Client: What is the target?

Consultant: The sulfur carrier subunit of bacterial molybdopterin synthase, which delivers sulfur for making the molybdenum cofactor.

Client: And the site? These are the sequences, with the antibody Fv numbered sequentially along each chain.

Target: MPEVTLRLYSVLREIVGEGKIIMNVPEGSSVKELIRSLFDQYKEKFIERYGSLFKKKNMEERFLVFINNNPISSLNGFETKLKDKDKVEILEPISGG

Starting Fv: VH: EVKLLESGPGLVQPSQTLSLTCTVSGFSLRFYGDSWVRQPPGKGLEWIAAINYDGGEYYNSALKSRLSINRDTSKSQVFLKMNSLQTEDTAIYFCTRSTILTPFSYWGPGTMVTVSS VL: DIQMTQSPPSLSASLGDKVTITCQASQDIVFLLAWYQQKPGKAPRQLIRYAKVLALGTPSRFSGSGSGRDFSFSISNVASEDIASYYCLQEFYGLTFGAGTKLEIK

In silico complex, binder last:
């Protein structure tokens, strides 16, 4: 199982309670699946923070994600597959849309 | 075609309140954020405020006490108010569209605001 | 609040030169730094986002690098159409432009 290191910033750090966590993910897991697993683990805090927005399809698209210093927009977006030892940074940008 | 157009008073006196309107077309404010950026003559750019597609409001902390931003999505308009104007608020005020992928992707032509007695 | 220190305030270059502009953030902003070009009398245009990713339509002679607090922007093979002011923008917490760098061609 691939082991990934997550660095979490701002509101994600508050929700998770830590700025760095290590996760084992199933082989072939995508960035989308990783973020949705965080949503599920901390569901009550995500609902408290985001209200009705949390139920919208593609809620994960609110977050900027970098894998090994590269934005996922330069990779395969949220369908980018995670590999063992990947360093994943996740944050919510202030100027969104 | 995406367009943004600023409108404002041009000349205002110190201590008065600035009211600016950004009228947009070619996209919906329900799906895109809008920001205000100003530039004093001969000087650099300064972000002022933003309103996100979900209605979230964000302000430059140095100016926050004097600012309010709001919108009417049905009229495709964003409004900026800045009270207690001073001469250093003299600038070109730009309205700009942003998304997560391309912040400040489209800009209006700007409107000049001169604060003088 | 995050402060951005941009250097130099102005540059004079010959056609074909390589020039480099720097921005330093007052705190760690990860990769959330963009570079904008503003030609006289025009609205700014994004050239680079996330420190190093070229925006659509940005010529490959433009490049960016850096992370954390220290960022660089370079123009290789400077051309006459590159006469402009250049600004960094941090997008990590609030939005803060650097003071700008005016590029002149001699």
């Amino acid at each position: 199982m691939p082991e990934v290191t997550l660095r979490l910033y701002s509101v994600l750090r508050e929700i998770v309670g830590e700025g760095k966590i290590i996760m084992n993910v199933p082989e072939g897991s995508s960035v989308k699946e990783l973020i949705r697993s965080l949503f599920d683990q901390y569901k009550e805090k995500f609902i408290e923070r985001y209200g009705s927005l949390f139920k919208k399809k593609n809620m994960e698209e609110r977050f900027l994600v970098f894998i090994n210093n590269n934005p996922i927009s330069s990779l395969n977006g949220f369908e980018t597959k995670l590999k063992d030892k990947d360093k994943v940074e996740i944050l919510e940008p202030i100027s969104g849309g | 075609e995406v367009k943004l157009l600023e409108s404002g008073p041009g000349l205002v006196q110190p201590s008065q309140t600035l009211s600016l309107t950004c009228t947009v077309s070619g996209f919906s404010l329900r799906f895109y954020g809008d920001s205000w950026v100003r530039q004093p003559p001969g000087k650099g750019l300064e972000w002022i405020a933003a309103i996100n597609y979900d209605g979230g409001e964000y302000y430059n902390s140095a100016l926050k006490s004097r600012l309010s931003i709001n919108r009417d999505t049905s009229k495709s308009q964003v409004f900026l108010k800045m009270n207690s104007l001073q001469t250093e608020d003299t600038a070109i005020y730009f309205c700009t569209r942003s998304t997560i992928l391309t912040p400040f992707s489209y800009w209006g032509p700007g409107t000049m605001v001169t604060v003088s007695s | 609040d995050i402060q951005m220190t941009q250097s130099p305030p102005s540059l004079s270059a010959s056609l074909g030169d390589k020039v480099t502009i720097t921005c330093q953030a007052s705190q760690d902003i990860v990769f959330l730094l963009a570079w904008y070009q503003q030609k006289p009398g025009k609205a700014p245009r994004q050239l680079i986002r996330y420190a190093k990713v070229l925006a659509l339509g940005t010529p490959s002679r433009f490049s960016g690098s850096g992370s954390g607090r220290d960022f660089s922007f370079s123009i290789s093979n400077v051309a006459s159409e590159d006469i402009a002011s250049y600004y960094c923008l941090q997008e990590f917490y609030g939005l803060t432009f650097g003071a700008g760098t005016k590029l002149e061609i001699k």

Consultant: The Fv starts over a strand surface bearing target Tyr9, Leu64, Phe66 and Leu91, along with nearby loops and the tail ending at Gly97. All structures and binding outcomes here are computed, not measured.

Client: What does swapping VL Leu32 to Met do?

Consultant: It is predicted to be damaging. Leu32 rests against target Leu64, Phe66 and Leu91, while the Met design has no reliable pose. Both side chains are hydrophobic, so leucine's compact, branched shape may be what suits this patch.

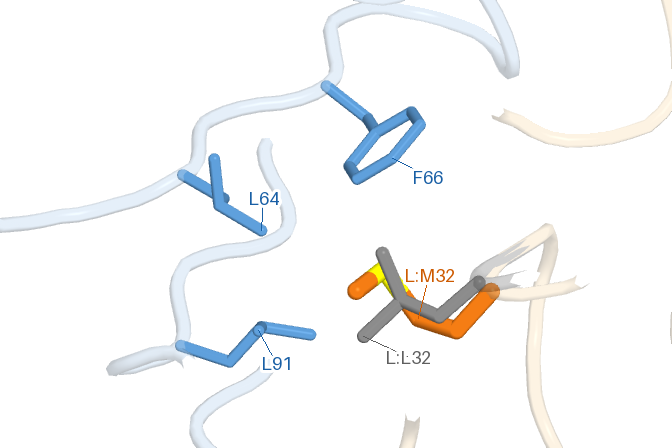
VL Leu32 to Met beside target Leu64, Phe66 and Leu91, with the old side chain gray, the new one orange and the target's residues blue. Here and below, any dashes link polar atoms that lie close in one sampled model; the text counts only contacts that most of the models share.

Client: How about VH Tyr53 to Ser with VL Tyr50 to Val?

Consultant: The prediction is that this pair is damaging. VH Tyr53 hydrogen-bonds to target Arg62, and VL Tyr50 covers target Leu64, Phe66 and Pro71. Smaller side chains may not reach those partners, but the new pose is uncertain and neither swap can be singled out.

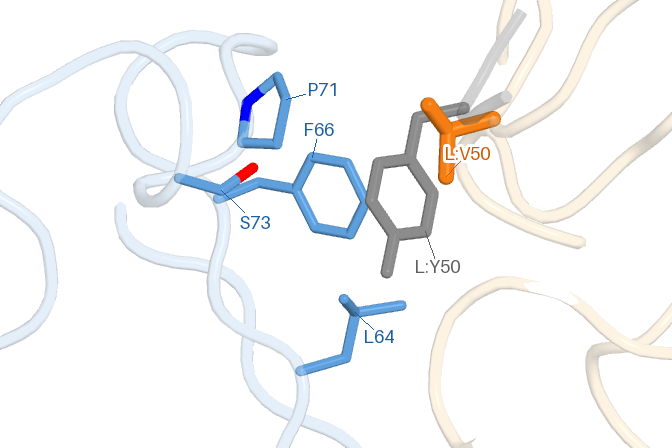
VL Tyr50 to Val with target Leu64, Phe66, Pro71 and Ser73.

Client: And VL Leu32 to Phe with VL Tyr50 to Leu?

Consultant: That design is also predicted to be damaging. The original residues share target Leu64 and Phe66, and the replacements cannot be placed with confidence. Moving the aromatic ring between positions keeps the surface oily but presumably spoils its shape.

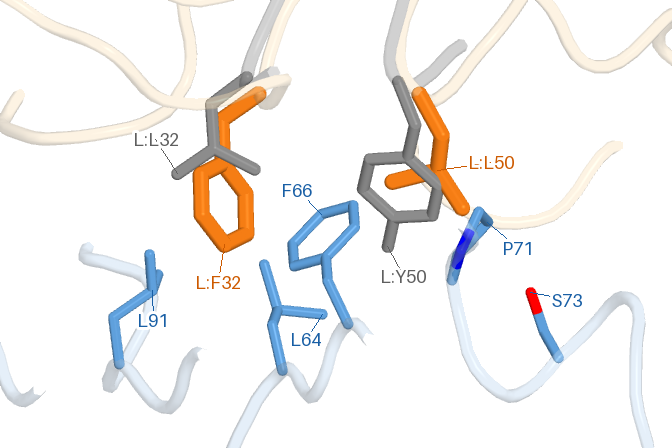
VL Leu32 to Phe and Tyr50 to Leu, overlaid on the earlier pose, with target Leu64, Phe66, Pro71, Ser73 and Leu91.

Client: What about VH Ile100 to Val, VL Leu32 to Glu and VL Phe92 to Trp?

Consultant: Together they are predicted to be damaging. In the current lead, Ile100 meets target Pro93 and Gly97, Phe92 meets target Tyr9, and Leu32 sits on the hydrophobic patch. No dependable pose emerges afterward. Burying glutamate's charge is a plausible cost, though the other swaps may contribute.

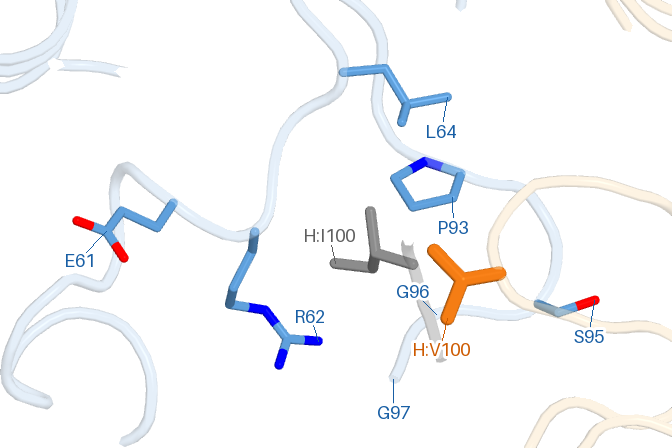
VH Ile100 to Val with target Glu61, Arg62, Leu64, Pro93 and Ser95 to Gly97.

Client: Take VH Thr99 to His with VL Gly94 to Asn.

Consultant: These are predicted to be tolerated, with little change either way. Neither original residue holds a steady contact. His99 only brushes the target's Ser95, Gly96 and Gly97, and Asn94 grazes target Ile94, probably too lightly to matter. The starting design remains the current lead.

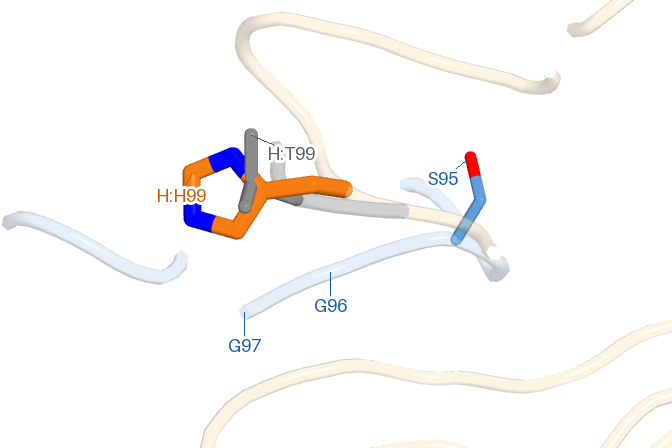
VH Thr99 to His with target Ser95, Gly96 and Gly97.

Client: What happens with VL Leu32 to Asn alone?

Consultant: On its own, the swap is predicted to be damaging. Leucine's fit against target Leu64, Phe66 and Leu91 gives way to an uncertain pose. Asparagine is similar in size, but those side chains offer its amide no hydrogen bonds, which suggests the position needs hydrophobicity as well as shape.

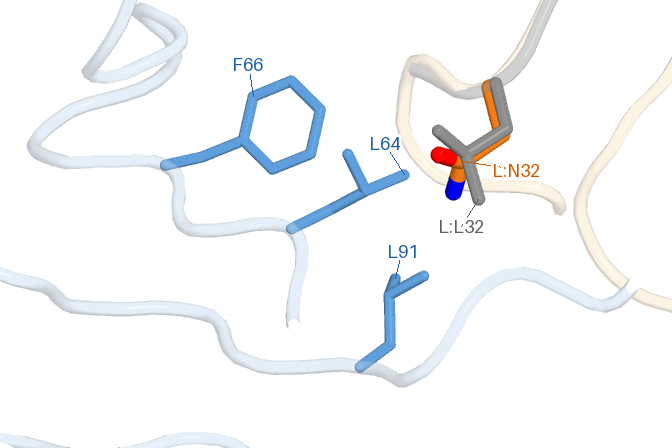
VL Leu32 to Asn, overlaid on the earlier pose, with target Leu64, Phe66 and Leu91.

Client: And VL Phe31 to Gln with VL Tyr93 to Ser?

Consultant: The pair is predicted to be tolerated, about level with the current lead, which stays. Phe31 lies against target Phe66 and Asn69, and Tyr93 against target Ile94. These rings may be dispensable, but the new pose is too doubtful to show what takes their place.

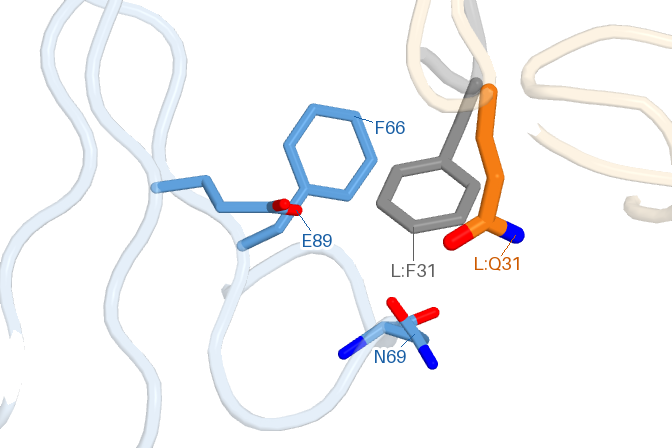
VL Phe31 to Gln with target Phe66, Asn69 and Glu89.

Client: How do VH Tyr53 to Phe, VH Leu101 to Gln and VL Phe31 to Leu fare?

Consultant: They are predicted to be advantageous, and this design becomes the current lead. Lacking the hydroxyl, Phe53 loses the hydrogen bond to target Arg62. Gln101 skims target Phe63 and Leu64, where leucine has no steady contact, and Leu31 keeps the packing against target Phe66 and Asn69. These contacts don't explain the gain, and no single swap can take the credit.

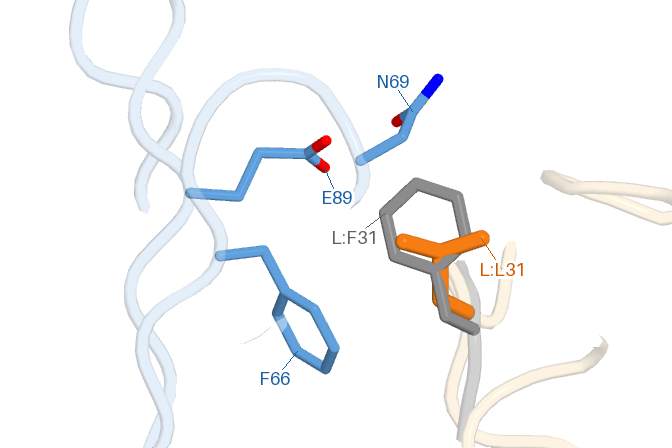
VL Phe31 to Leu with target Phe66, Asn69 and Glu89.

Client: From there, what about VL Val30 to Arg with VL Phe92 to Ile?

Consultant: This combination is predicted to be damaging. Both original residues touch target Tyr9 and Leu91. Arg30 instead forms a salt bridge with target Glu89 but comes near the like charge of target Arg7, while Ile92 keeps only Tyr9.

The pose also shifts. VH Phe53 gains packing against target Tyr50, Leu53 and Arg62, but VH Asp54 loses its salt bridge to Arg62, VL Leu32 leaves target Leu64, and VL Lys52 loses its hydrogen bond to target Asn69. The losses apparently outweigh the gains.

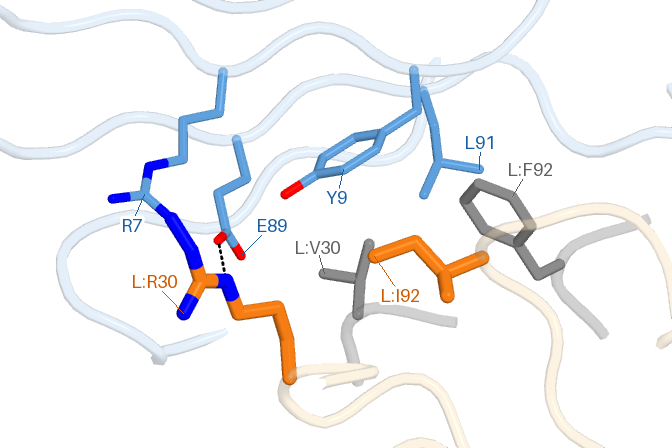
VL Val30 to Arg and Phe92 to Ile with target Arg7, Tyr9, Glu89 and Leu91.

Client: What of VL Lys52 to Asn with VL Gly94 to Val?

Consultant: A damaging effect is predicted. Lys52 hydrogen-bonds to the backbone of target Asn69, whereas the shorter Asn52 finds no steady partner, and neighboring VL Val53 loses target Pro71. Val94 grazes target Ile94 just as glycine does. That points toward the lysine's reach, though the swap isn't isolated.

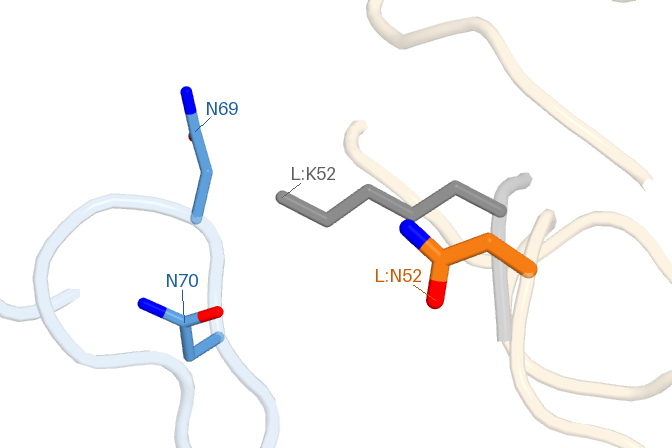
VL Lys52 to Asn with target Asn69 and Asn70.

Client: And VH Ile100 to Asp?

Consultant: It is predicted to be damaging. In the current lead, Ile100 nestles among target Arg62, Leu64 and Pro93. Asp100 turns to target Gly97, touching it and making a backbone-to-backbone hydrogen bond, while VH Asp54 loses its salt bridge with Arg62. Despite the nearby arginine, this spot seems to prefer hydrophobic bulk to a negative charge.

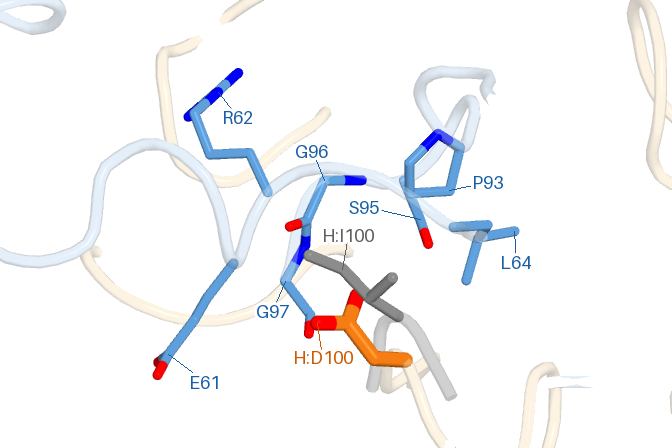
VH Ile100 to Asp with target Glu61, Arg62, Leu64, Pro93 and Ser95 to Gly97.

Client: Consider VH Phe53 to Ser with VL Leu32 to Asn.

Consultant: That design is predicted to be severely damaging. Phe53 has no steady contact in the current lead, while Leu32 engages target Leu64, Phe66 and Leu91. The altered Fv finds no trustworthy pose. Since Asn32 is unfavorable alone, it probably accounts for some of the drop, though Ser53 may add to it.

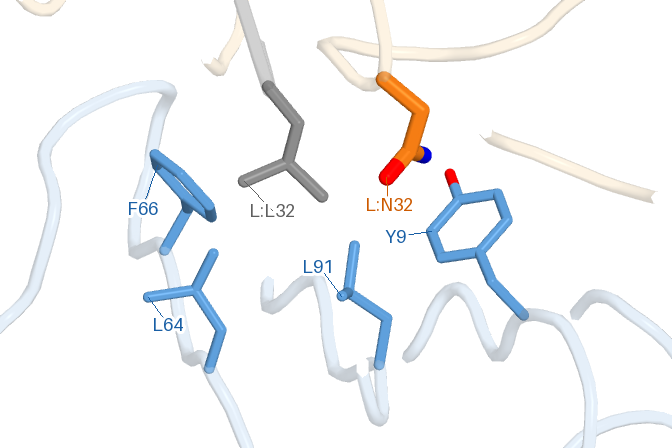
VL Leu32 to Asn with target Tyr9, Leu64, Phe66 and Leu91.

Client: What does VL Glu91 to Ser do?

Consultant: This swap is predicted to be advantageous, giving a new current lead. Glu91 only grazes target Pro93, and Ser91 lightly touches target Pro93 and Ser95. Such faint contacts explain little, but removing a charge with no evident partner on the target may make the interface easier to bury.

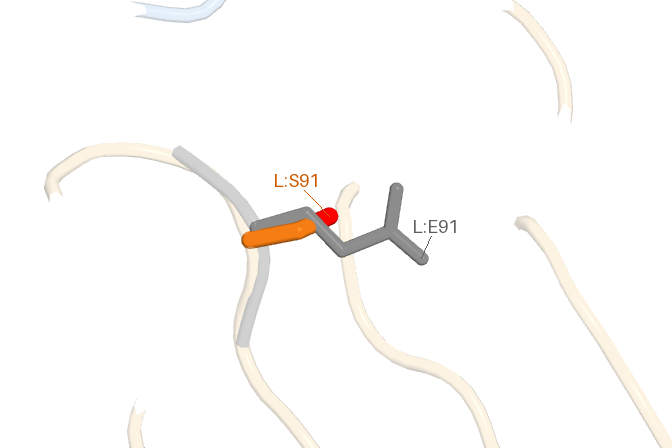
VL Glu91 to Ser, with no target residue close enough to be drawn.

Client: How about VL Gly94 to Leu with VL Leu95 to Ser?

Consultant: The pair is predicted to be advantageous and carries forward. Gly94's backbone hydrogen bond to target Ser95 gives way to one between the backbones of Leu94 and target Ile94. VL position 95 goes from packing against target Ser95 to just brushing it.

New hydrogen bonds also link VH Ser98 to the target's Gly96 backbone, the VL Ser91 backbone to target Ser95, and the VL Phe92 backbone to that of target Ile94. The benefit may come from the loop lining up better with the target's tail.

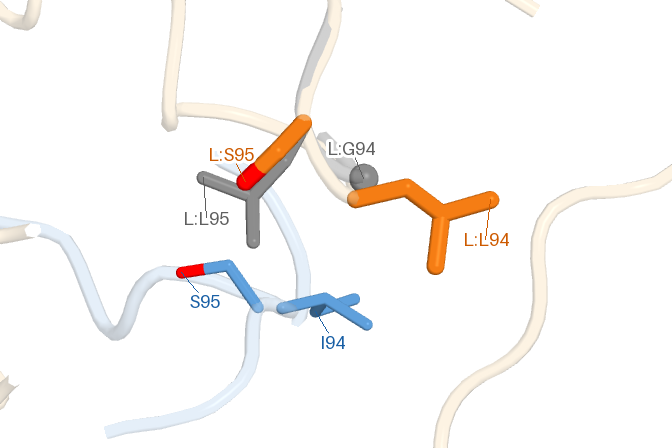
VL Gly94 to Leu and Leu95 to Ser with target Ile94 and Ser95.

Client: And VH Leu29 to Ala with VH Tyr58 to Trp?

Consultant: These are predicted to be advantageous, so the design becomes the current lead. Position 29 has no steady contact before or after. Tyr58 lies along target Ile94, Ser95 and Gly96, while the broader Trp58 covers Ile94, Gly96 and Gly97. Glycines leave the backbone exposed, which may suit a flat ring.

The pose shifts too. VH Arg30 gains a hydrogen bond to the backbone of target Lys57, and VH Phe31 meets target Glu61 and Arg62. Meanwhile, VH Asn52 and Ser98 lose their contacts with the terminal glycines. Either swap could drive this rearrangement.

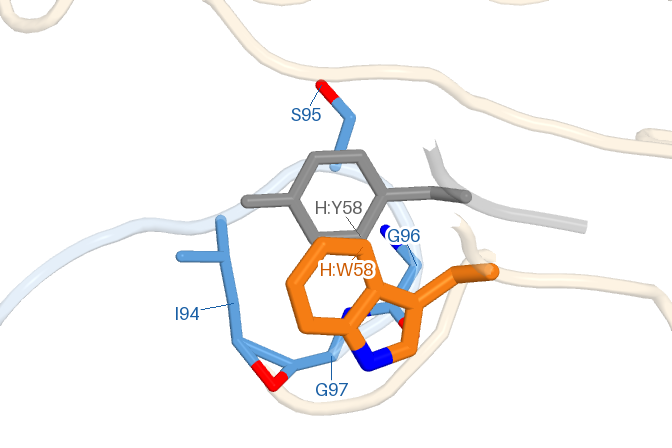
VH Tyr58 to Trp with target Ile94, Ser95, Gly96 and Gly97.

Client: Which design is best overall?

Consultant: That last one, which is predicted to be far better than the start and has a confidently modelled interface. It carries Ala29, Phe53, Trp58 and Gln101 in VH, and Leu31, Ser91, Leu94 and Ser95 in VL.

Final Fv: VH: EVKLLESGPGLVQPSQTLSLTCTVSGFSARFYGDSWVRQPPGKGLEWIAAINFDGGEWYNSALKSRLSINRDTSKSQVFLKMNSLQTEDTAIYFCTRSTIQTPFSYWGPGTMVTVSS VL: DIQMTQSPPSLSASLGDKVTITCQASQDIVLLLAWYQQKPGKAPRQLIRYAKVLALGTPSRFSGSGSGRDFSFSISNVASEDIASYYCLQSFYLSTFGAGTKLEIK

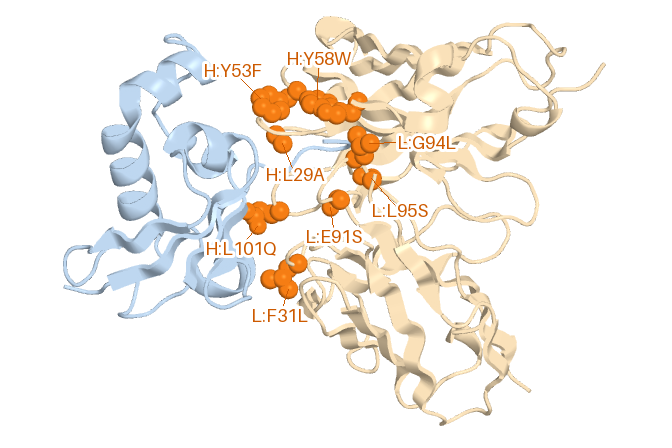
The whole final complex, with the target pale blue, the Fv pale orange and side chains that differ from the start as orange spheres.

Client: So what does this target want from a binder?

Consultant: The predictions favor a closely fitted hydrophobic center. VL Leu32 and Tyr50 cover the target's Leu64 and Phe66 patch, flanked by VL Leu31 and Val53. VL Val30 and Phe92 meet target Tyr9, and VH Ile100 supplies nonpolar bulk between target Arg62, Leu64 and Pro93.

Around the rim, they favor polar side chains with partners in reach: VL Lys52 for target Asn69 and Asn70, VH Asp54 for Arg62, VH Gln101 for Ser73, and VH Arg30 for the Lys57 backbone. Aromatic rings sit at VH 31 and 53 against target Arg62, and at VH 58 along the tail, although their separate contributions are unknown. At VL 91, small neutral serine is favored over glutamate.

They argue against replacing VL Leu32, even with methionine, and against an acid at VH 100. Less certainly, they discourage shrinking VL Tyr50 or Lys52, or placing a positive charge near target Arg7.